Client: The target is a HAD-IA family hydrolase from Bacillota.

Target sequence: MKYKLVIFDLDGTLLNTLDDLVDSTNYALSKNHLPTRTLNEICSFVGNGIRKLIERSLPEGSSDTVVNQVHLDFTDYYIDHCNDKTTAYPGIVELLEKLKKLGVHSAVVSNKADDAVKQLCNLYFSNVIDFALGHKVGVPCKPEPDSVFMVLDEFSCEKSEAVFVGDSDIDIQTARNSGMDCICVSWGFREAEFLKKKGATTIISSPDELIGYLV

Starting minibinder: MTRTERIRELKRLIREVIEGASPEDIEEVMRLFEDFFELSSSEELYQEIKERLEALKAENEEEAAQ

Modelled complex:
Amino acid sequence: MKYKLVIFDLDGTLLNTLDDLVDSTNYALSKNHLPTRTLNEICSFVGNGIRKLIERSLPEGSSDTVVNQVHLDFTDYYIDHCNDKTTAYPGIVELLEKLKKLGVHSAVVSNKADDAVKQLCNLYFSNVIDFALGHKVGVPCKPEPDSVFMVLDEFSCEKSEAVFVGDSDIDIQTARNSGMDCICVSWGFREAEFLKKKGATTIISSPDELIGYLV
Amino acid sequence: MTRTERIRELKRLIREVIEGASPEDIEEVMRLFEDFFELSSSEELYQEIKERLEALKAENEEEAAQ
Repeated sequence: MKYKLVIFDLDGTLLNTLDDLVDSTNYALSKNHLPTRTLNEICSFVGNGIRKLIERSLPEGSSDTVVNQVHLDFTDYYIDHCNDKTTAYPGIVELLEKLKKLGVHSAVVSNKADDAVKQLCNLYFSNVIDFALGHKVGVPCKPEPDSVFMVLDEFSCEKSEAVFVGDSDIDIQTARNSGMDCICVSWGFREAEFLKKKGATTIISSPDELIGYLV
Repeated sequence: MTRTERIRELKRLIREVIEGASPEDIEEVMRLFEDFFELSSSEELYQEIKERLEALKAENEEEAAQ
């Protein structure tokens, strides 16, 4: 095997969280009598935190007062509904099961809060993810390499023996800053053309394609 | 308290004080809450935000009583 360890991003790579973000955003917009947004629009707005998502979703020139209100209404809905439609992308569980059979470790590195990452991985991937690490206080978030180095240490793995798999330019930069290989996926939040412009050299369009890069 | 319970409590406190607080204080509290919501649910950050909100609530009540 070329790699002993695969490090995955969570949202947009393993878990499709977009529909729940759309529902929460449009709930908050509708509650405030504002125009709702399409799935494609919201997909283009995600990736820089919830405040940015809301700012981009609002009509141009909306005040900070409106942003704050919509954010609070977003969180009212989101905390009870964030897993209504969230599910693994097609083929992900099968991929993770194959990695386990091949003796390749699977780990997660996410900018989401560490307790949330661990809970989600237990809920969706309990037998197939070997280690999950979210944001911890005092550890810089991606694109800084700190969390990746912690995962490498967990498995006593050299960076040349691991590959980072993600769906965004933050993941490309994280792999670069970590000095490891990166495989981008086009099924998440970004189109393949965007990923190429951001420096992706390897892009796969389905989870089963990953296996061919591990040998 | 769970992360969800902490979020609900902070949101309740924010909604109680947002009407009477200065724009500067609102901006500070919303940024702290957003960090708590998105990045970390640490006990330290929860207590920091809660203490700030309780102080703002006390200020609003004092002003209303004048």

Consultant: All structures and binding changes here are computed predictions, unconfirmed by measurement.

Client: The starting binder is our template. Its R8, in helix 1, touches target I79 and forms a salt bridge with D80. How does R8P change predicted affinity?

Consultant: Predicted affinity falls, and no reliable binding arrangement emerges. Proline cannot keep the salt bridge and probably distorts the helix.

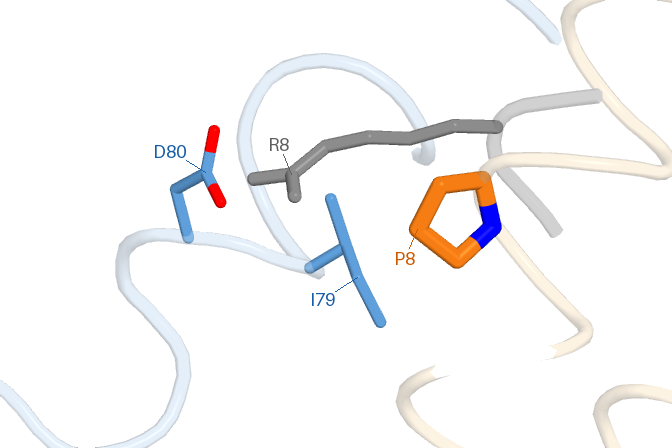
R8P near target I79 and D80, with the old side chain gray, the new one orange and target residues blue. Dashes in these pictures mark polar contacts in a single prediction; a bond that most other predictions lack is treated as absent in the text.

Client: Binder E38, in helix 2, lies against target G49 and I50 and hydrogen-bonds to the I50 backbone. Is R8K+E38Q deleterious?

Consultant: Yes, it is predicted to be deleterious, with uncertain placement. Losing the glutamate's charge may weaken that backbone bond, but either substitution could be responsible.

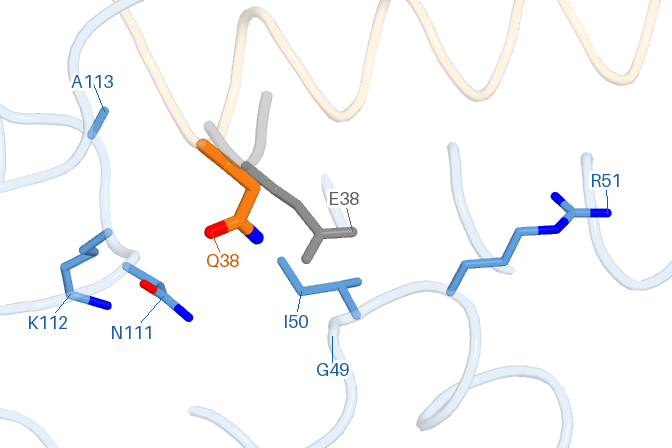
E38Q near target G49, I50 and A113.

Client: Binder I18 grazes target L72, while binder M30 rests against N68, H71 and L72. Does I18Y+M30L bind less well than the template?

Consultant: Yes, far less well in the prediction, which leaves its contacts unresolved. Tyrosine may crowd the interface, or branched leucine may fit worse than flexible methionine.

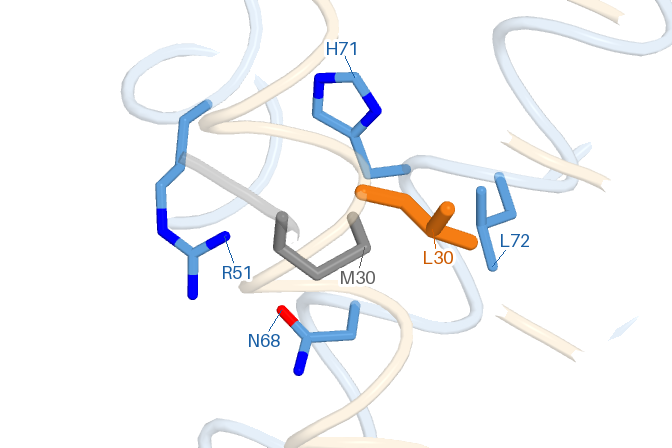
M30L overlaid on the template's pose, near target N68, H71 and L72.

Client: Binder E34, in helix 2, touches target H71 and forms a salt bridge with R51. What does E34N do to affinity?

Consultant: Predicted affinity holds steady, so the template stays. Asparagine touches and hydrogen-bonds to H71, perhaps offsetting the loss of both the bridge and binder F33's contact with H71.

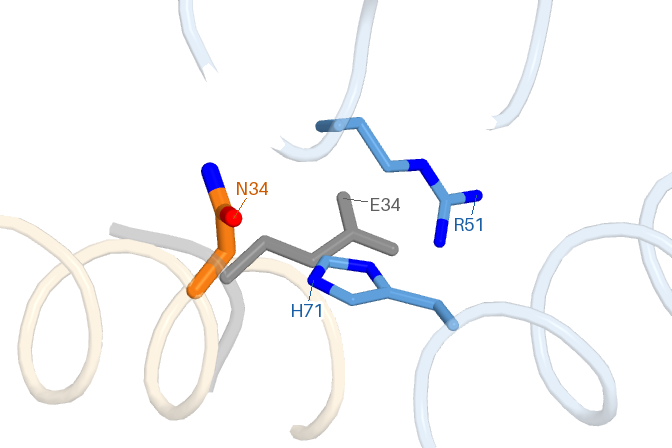
E34N beside target R51 and H71.

Client: Is R8W+I26L deleterious? Binder R8 meets target I79 and D80, and binder I26 brushes N68.

Consultant: Yes, severely, by prediction, and the binder has no dependable placement. Replacing a salt bridge with a bulky ring could explain it, though I26L may contribute.

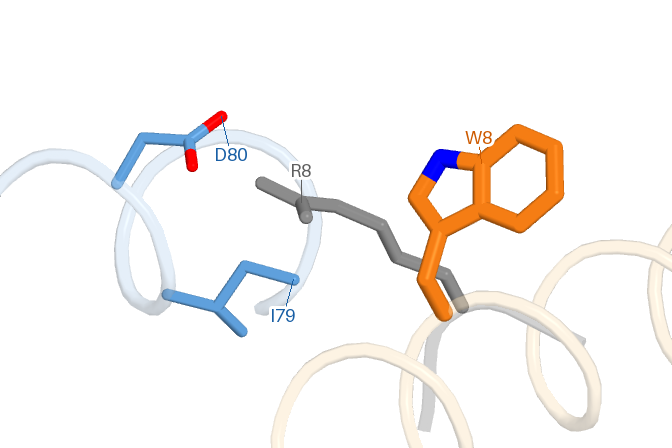
R8W overlaid on the template's pose, near target I79 and D80.

Client: E38Y replaces the glutamate bonded to the backbone of target I50. Does this candidate bind less well?

Consultant: Yes, modelled binding is far weaker, with no clear geometry. A large aromatic ring probably cannot reproduce the carboxylate's fit against that backbone.

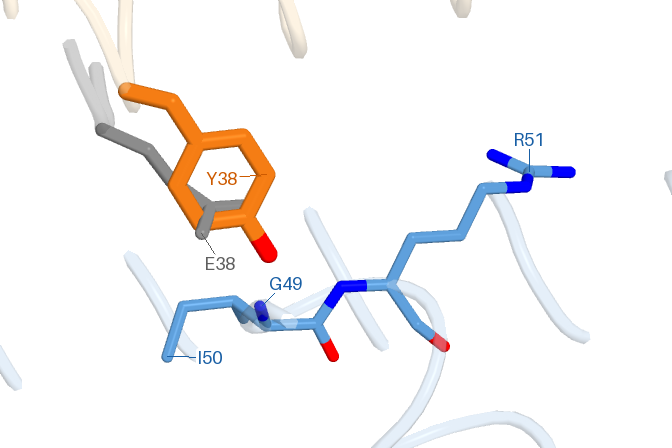
E38Y overlaid on the template's pose, near target G49, I50 and R51.

Client: Binder R15 forms salt bridges with target D73 and D76, and binder F33 leans on H71 and T75. Describe the effect of R15N+F33G.

Consultant: Predicted affinity falls sharply, and the new contacts are uncertain. The candidate gives up a charge and an aromatic ring, and glycine may loosen helix 2; these effects cannot be separated here.

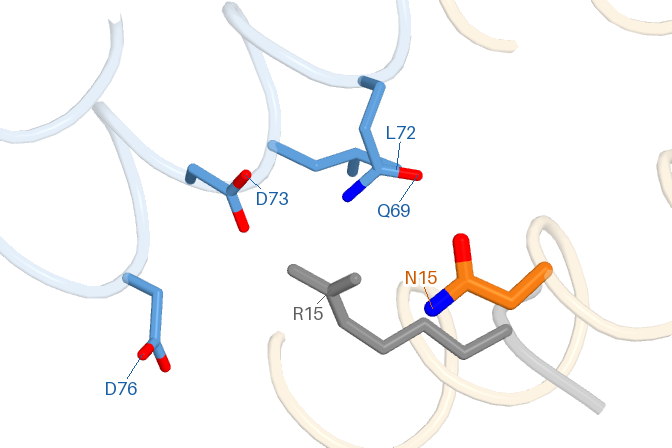
R15N near target L72, D73 and D76.

Client: Binder F37, in helix 2, sits against target T75 and Y78. Is F37V deleterious?

Consultant: Yes, the predicted loss is large, without a trustworthy structure. Valine is probably too short to cover the surface that the ring reaches.

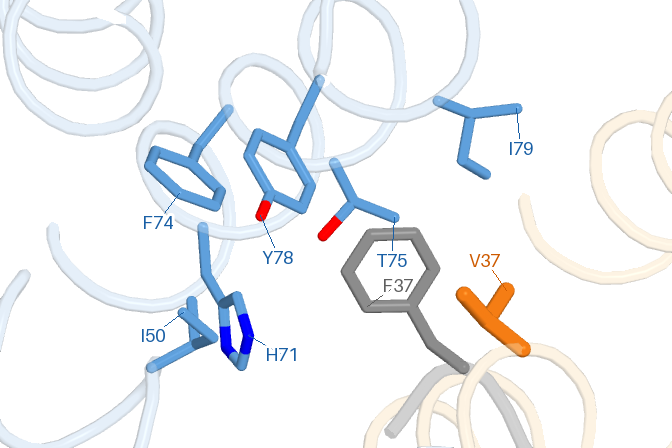
F37V near target I50, T75, Y78 and I79.

Client: Binder T4, early in helix 1, touches target I79. Does T4K bind less well?

Consultant: No, it is expected to bind about as well, and the template stays. Lysine keeps I79 and pairs with target D80, and binder E34 gains a bond to the R51 backbone. Losses may cancel this, including E34's salt bridge and binder R8's contact with I79.

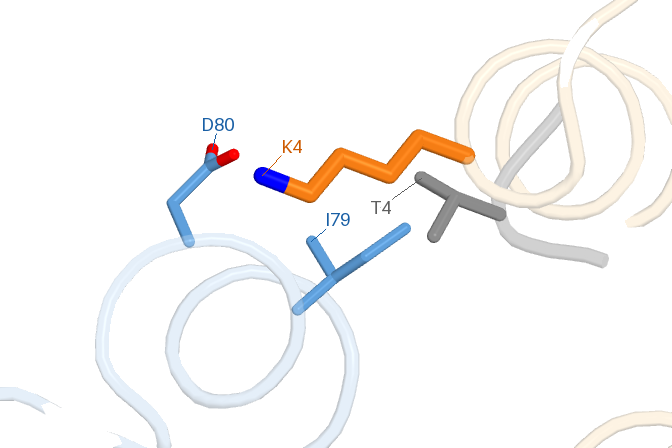
T4K beside target I79 and D80.

Client: How does affinity respond to F33L, which replaces the ring lying against target H71 and T75?

Consultant: Predicted affinity falls, and the binding mode is unclear. Leucine is still hydrophobic, so the ring's size or flat shape seems to matter.

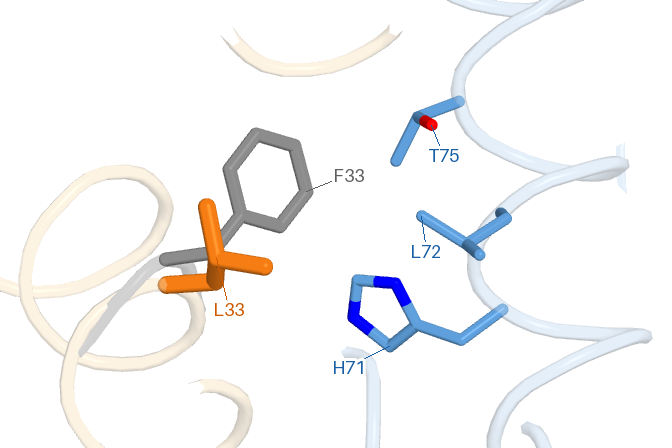
F33L overlaid on the template's pose, near target H71, L72 and T75.

Client: Is E34Q deleterious, given the glutamate's contacts with target R51 and H71?

Consultant: Yes, computed binding weakens, with no reliable contacts to inspect. Charge loss alone is an unlikely explanation, since asparagine is tolerated. The longer glutamine may position its amide poorly for H71.

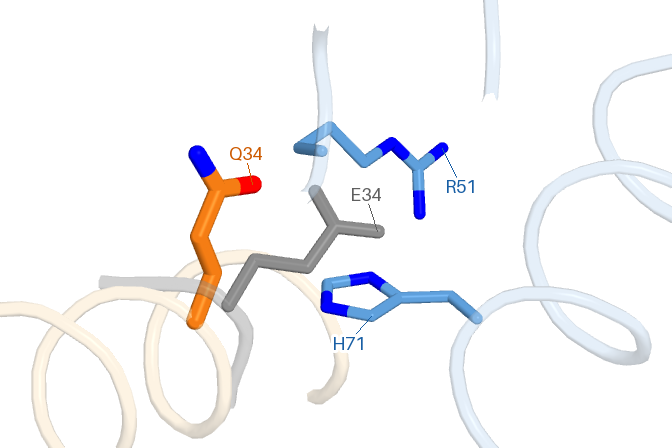
E34Q beside target R51 and H71.

Client: Binder K11, in helix 1, touches target T75, hydrogen-bonds to its backbone and forms a salt bridge with D76. Does K11R bind less well?

Consultant: No, about as well in the prediction, so the template keeps lysine. Arginine lies against D76 and retains the bridge but leaves T75, suggesting that lysine's backbone bond is dispensable.

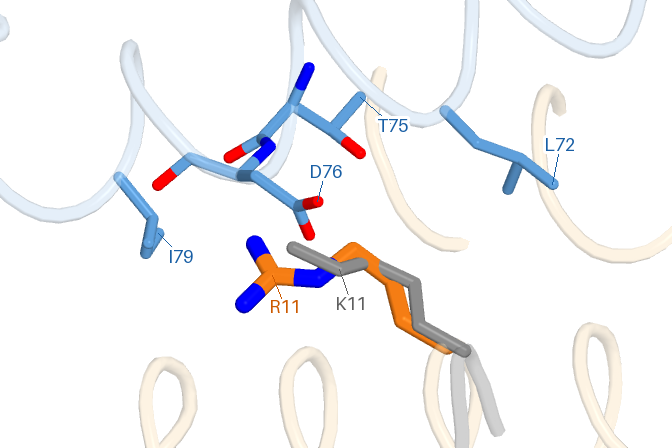
K11R near target T75 and D76.

Client: Binder L39, in the loop after helix 2, touches target H135, while binder E34 meets R51 and H71. Describe the effect of E34N+L39G.

Consultant: Predicted affinity rises, and this becomes the template. N34 hydrogen-bonds to target H71, and G39 only skims A113 and H135. Binder F33 loses H71, but binder F37 gains I79 and binder S40 gains K136. Since E34N alone is neutral, removing leucine probably helps, at least alongside N34, perhaps by letting its neighbors settle closer.

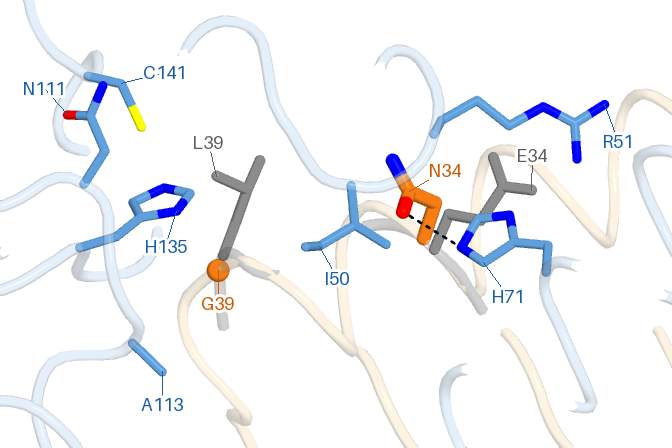
E34N+L39G near target R51, H71, A113 and H135.

Client: In this template, binder R3 forms a salt bridge with target D115. Binder E38 holds G49 and I50, and its backbone bonds to that of target A113. Is R3K+E38D deleterious?

Consultant: Yes, strongly so in the prediction, with the placement unresolved. Both charges are preserved, so reach or shape probably matters at one or both positions.

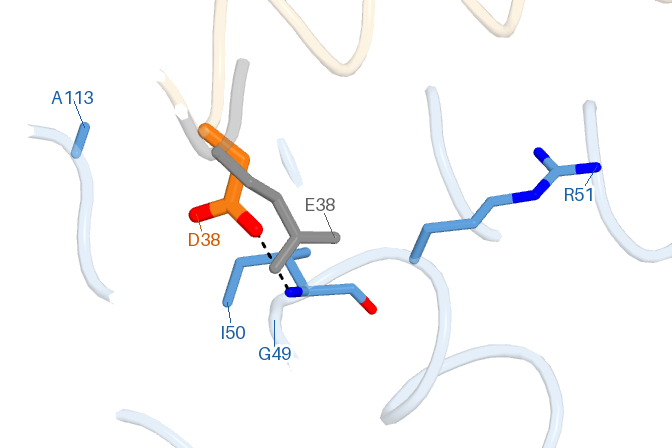
E38D near target G49, I50, R51 and A113.

Client: The binder's loop residue S40 makes a backbone hydrogen bond with target H135 and touches K136 and V137. Binder M30 still meets N68, H71 and L72. Does M30L+S40G bind less well?

Consultant: Yes, it is predicted to bind far less well, in no definite orientation. Both candidates containing M30L fare badly, which casts suspicion on it, but neither isolates it, and glycine could also slacken the loop.

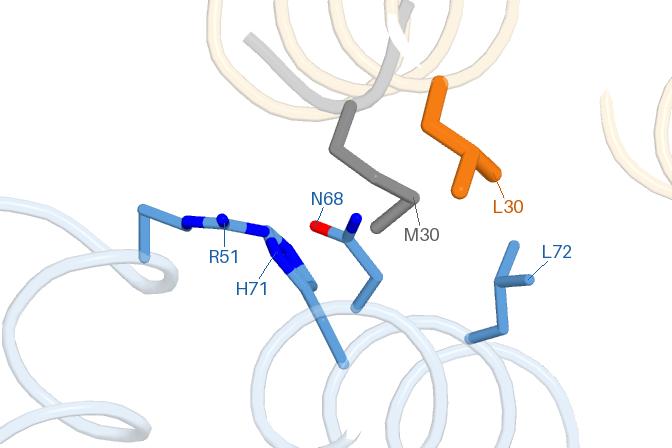
M30L near target N68, H71 and L72.

Client: Binder R15, in helix 1, now touches target L72 besides pairing with D73 and D76. What does R15L do to affinity?

Consultant: Predicted affinity rises, and R15L joins the template. Leucine keeps the L72 contact without the bridges, while binder T4 gains target I79 and binder K11 loses T75. A nonpolar partner probably suits L72, and exposed salt bridges often contribute little because water competes for the charges.

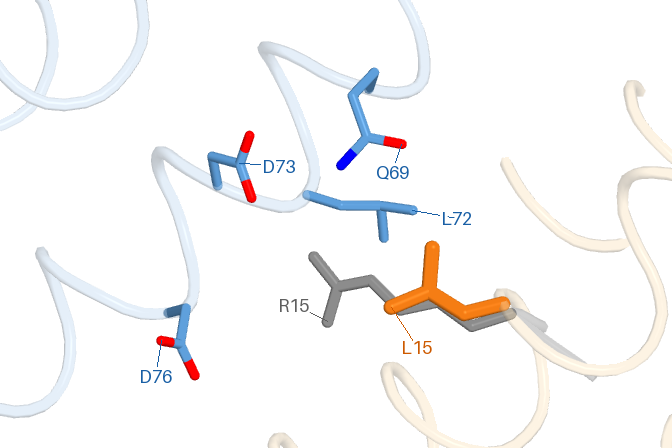
R15L near target L72, D73 and D76.

Client: Binder K11 now touches target L72, forms salt bridges with D73 and D76, and sits near the binder's own K31. Is K11I deleterious?

Consultant: No, it is predicted to be advantageous and is carried forward. Isoleucine nestles against target L72, T75 and D76. It probably extends the hydrophobic patch and relieves repulsion from binder K31, which arginine would not do.

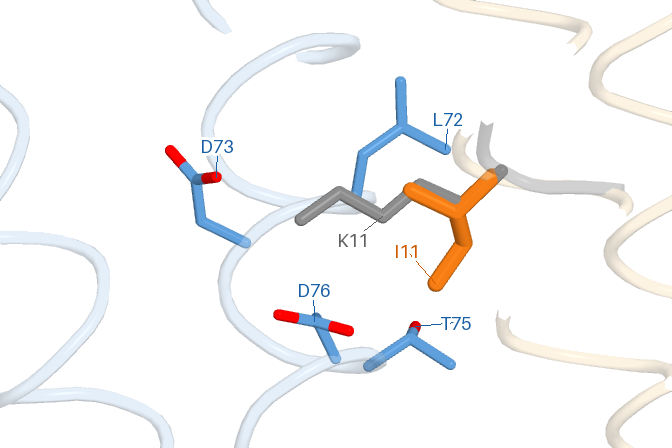
K11I near target L72, D73, T75 and D76.

Client: Binder G39 has only glancing contact with target A113 and H135. Does G39Q bind less well than the template?

Consultant: No, modelled binding is about equal, and glycine stays. Glutamine touches H135 and makes a backbone hydrogen bond with it, for no evident gain. A larger residue therefore seems to fit, so leucine's drawback may be its branching or nonpolar character.

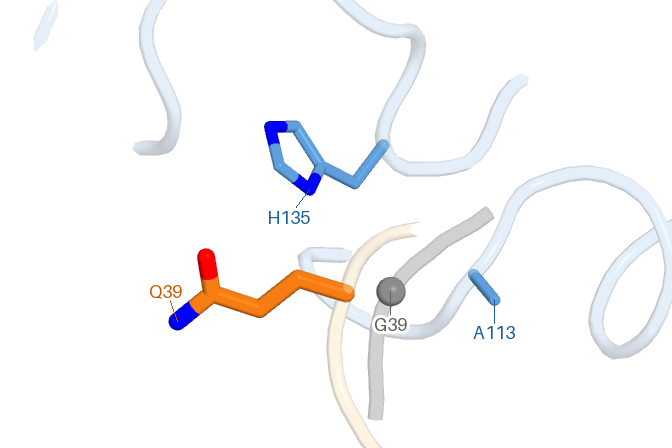
G39Q beside target A113 and H135.

Client: Which candidate is best overall?

Consultant: The one carrying K11I+R15L+E34N+L39G. It is predicted to bind far better than the starting binder, with a confidently modelled interface.

Its sequence: MTRTERIRELIRLILEVIEGASPEDIEEVMRLFNDFFEGSSSEELYQEIKERLEALKAENEEEAAQ

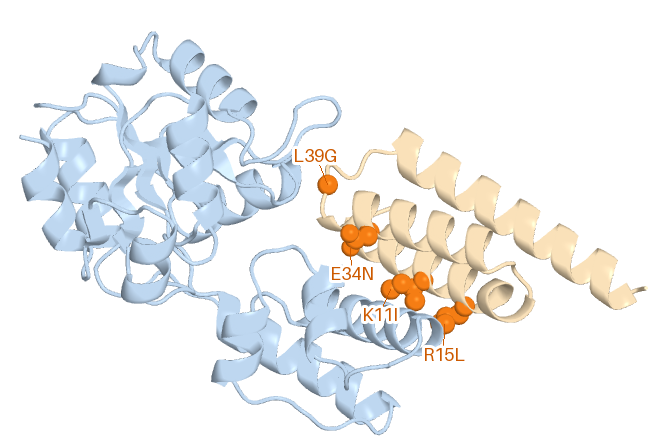
The final complex, with the target pale blue, the binder pale orange and side chains that differ from the start as orange spheres.

Client: What does this target want from a binder?

Consultant: The predictions favor nonpolar coverage of the target helix bearing L72, T75 and I79. On binder helix 1, I11, I14 and L15 gather around L72, while T4 and I7 meet I79. Hydrophobic residues are preferred over the original charges at 11 and 15, even beside target aspartates, while R8 supplies salt bridges to D76 and D80.

On binder helix 2, they favor phenylalanine at 33 and 37, and glutamate at 38 against the backbone of target I50. Position 34 accepts asparagine or glutamate, and keeping M30 is prudent, though its evidence comes from paired substitutions. In the loop, glycine or glutamine at 39 appears preferable to leucine.

The predictions argue against proline at binder position 8, smaller aliphatic residues at 33 or 37, glutamine at 34 and tyrosine at 38.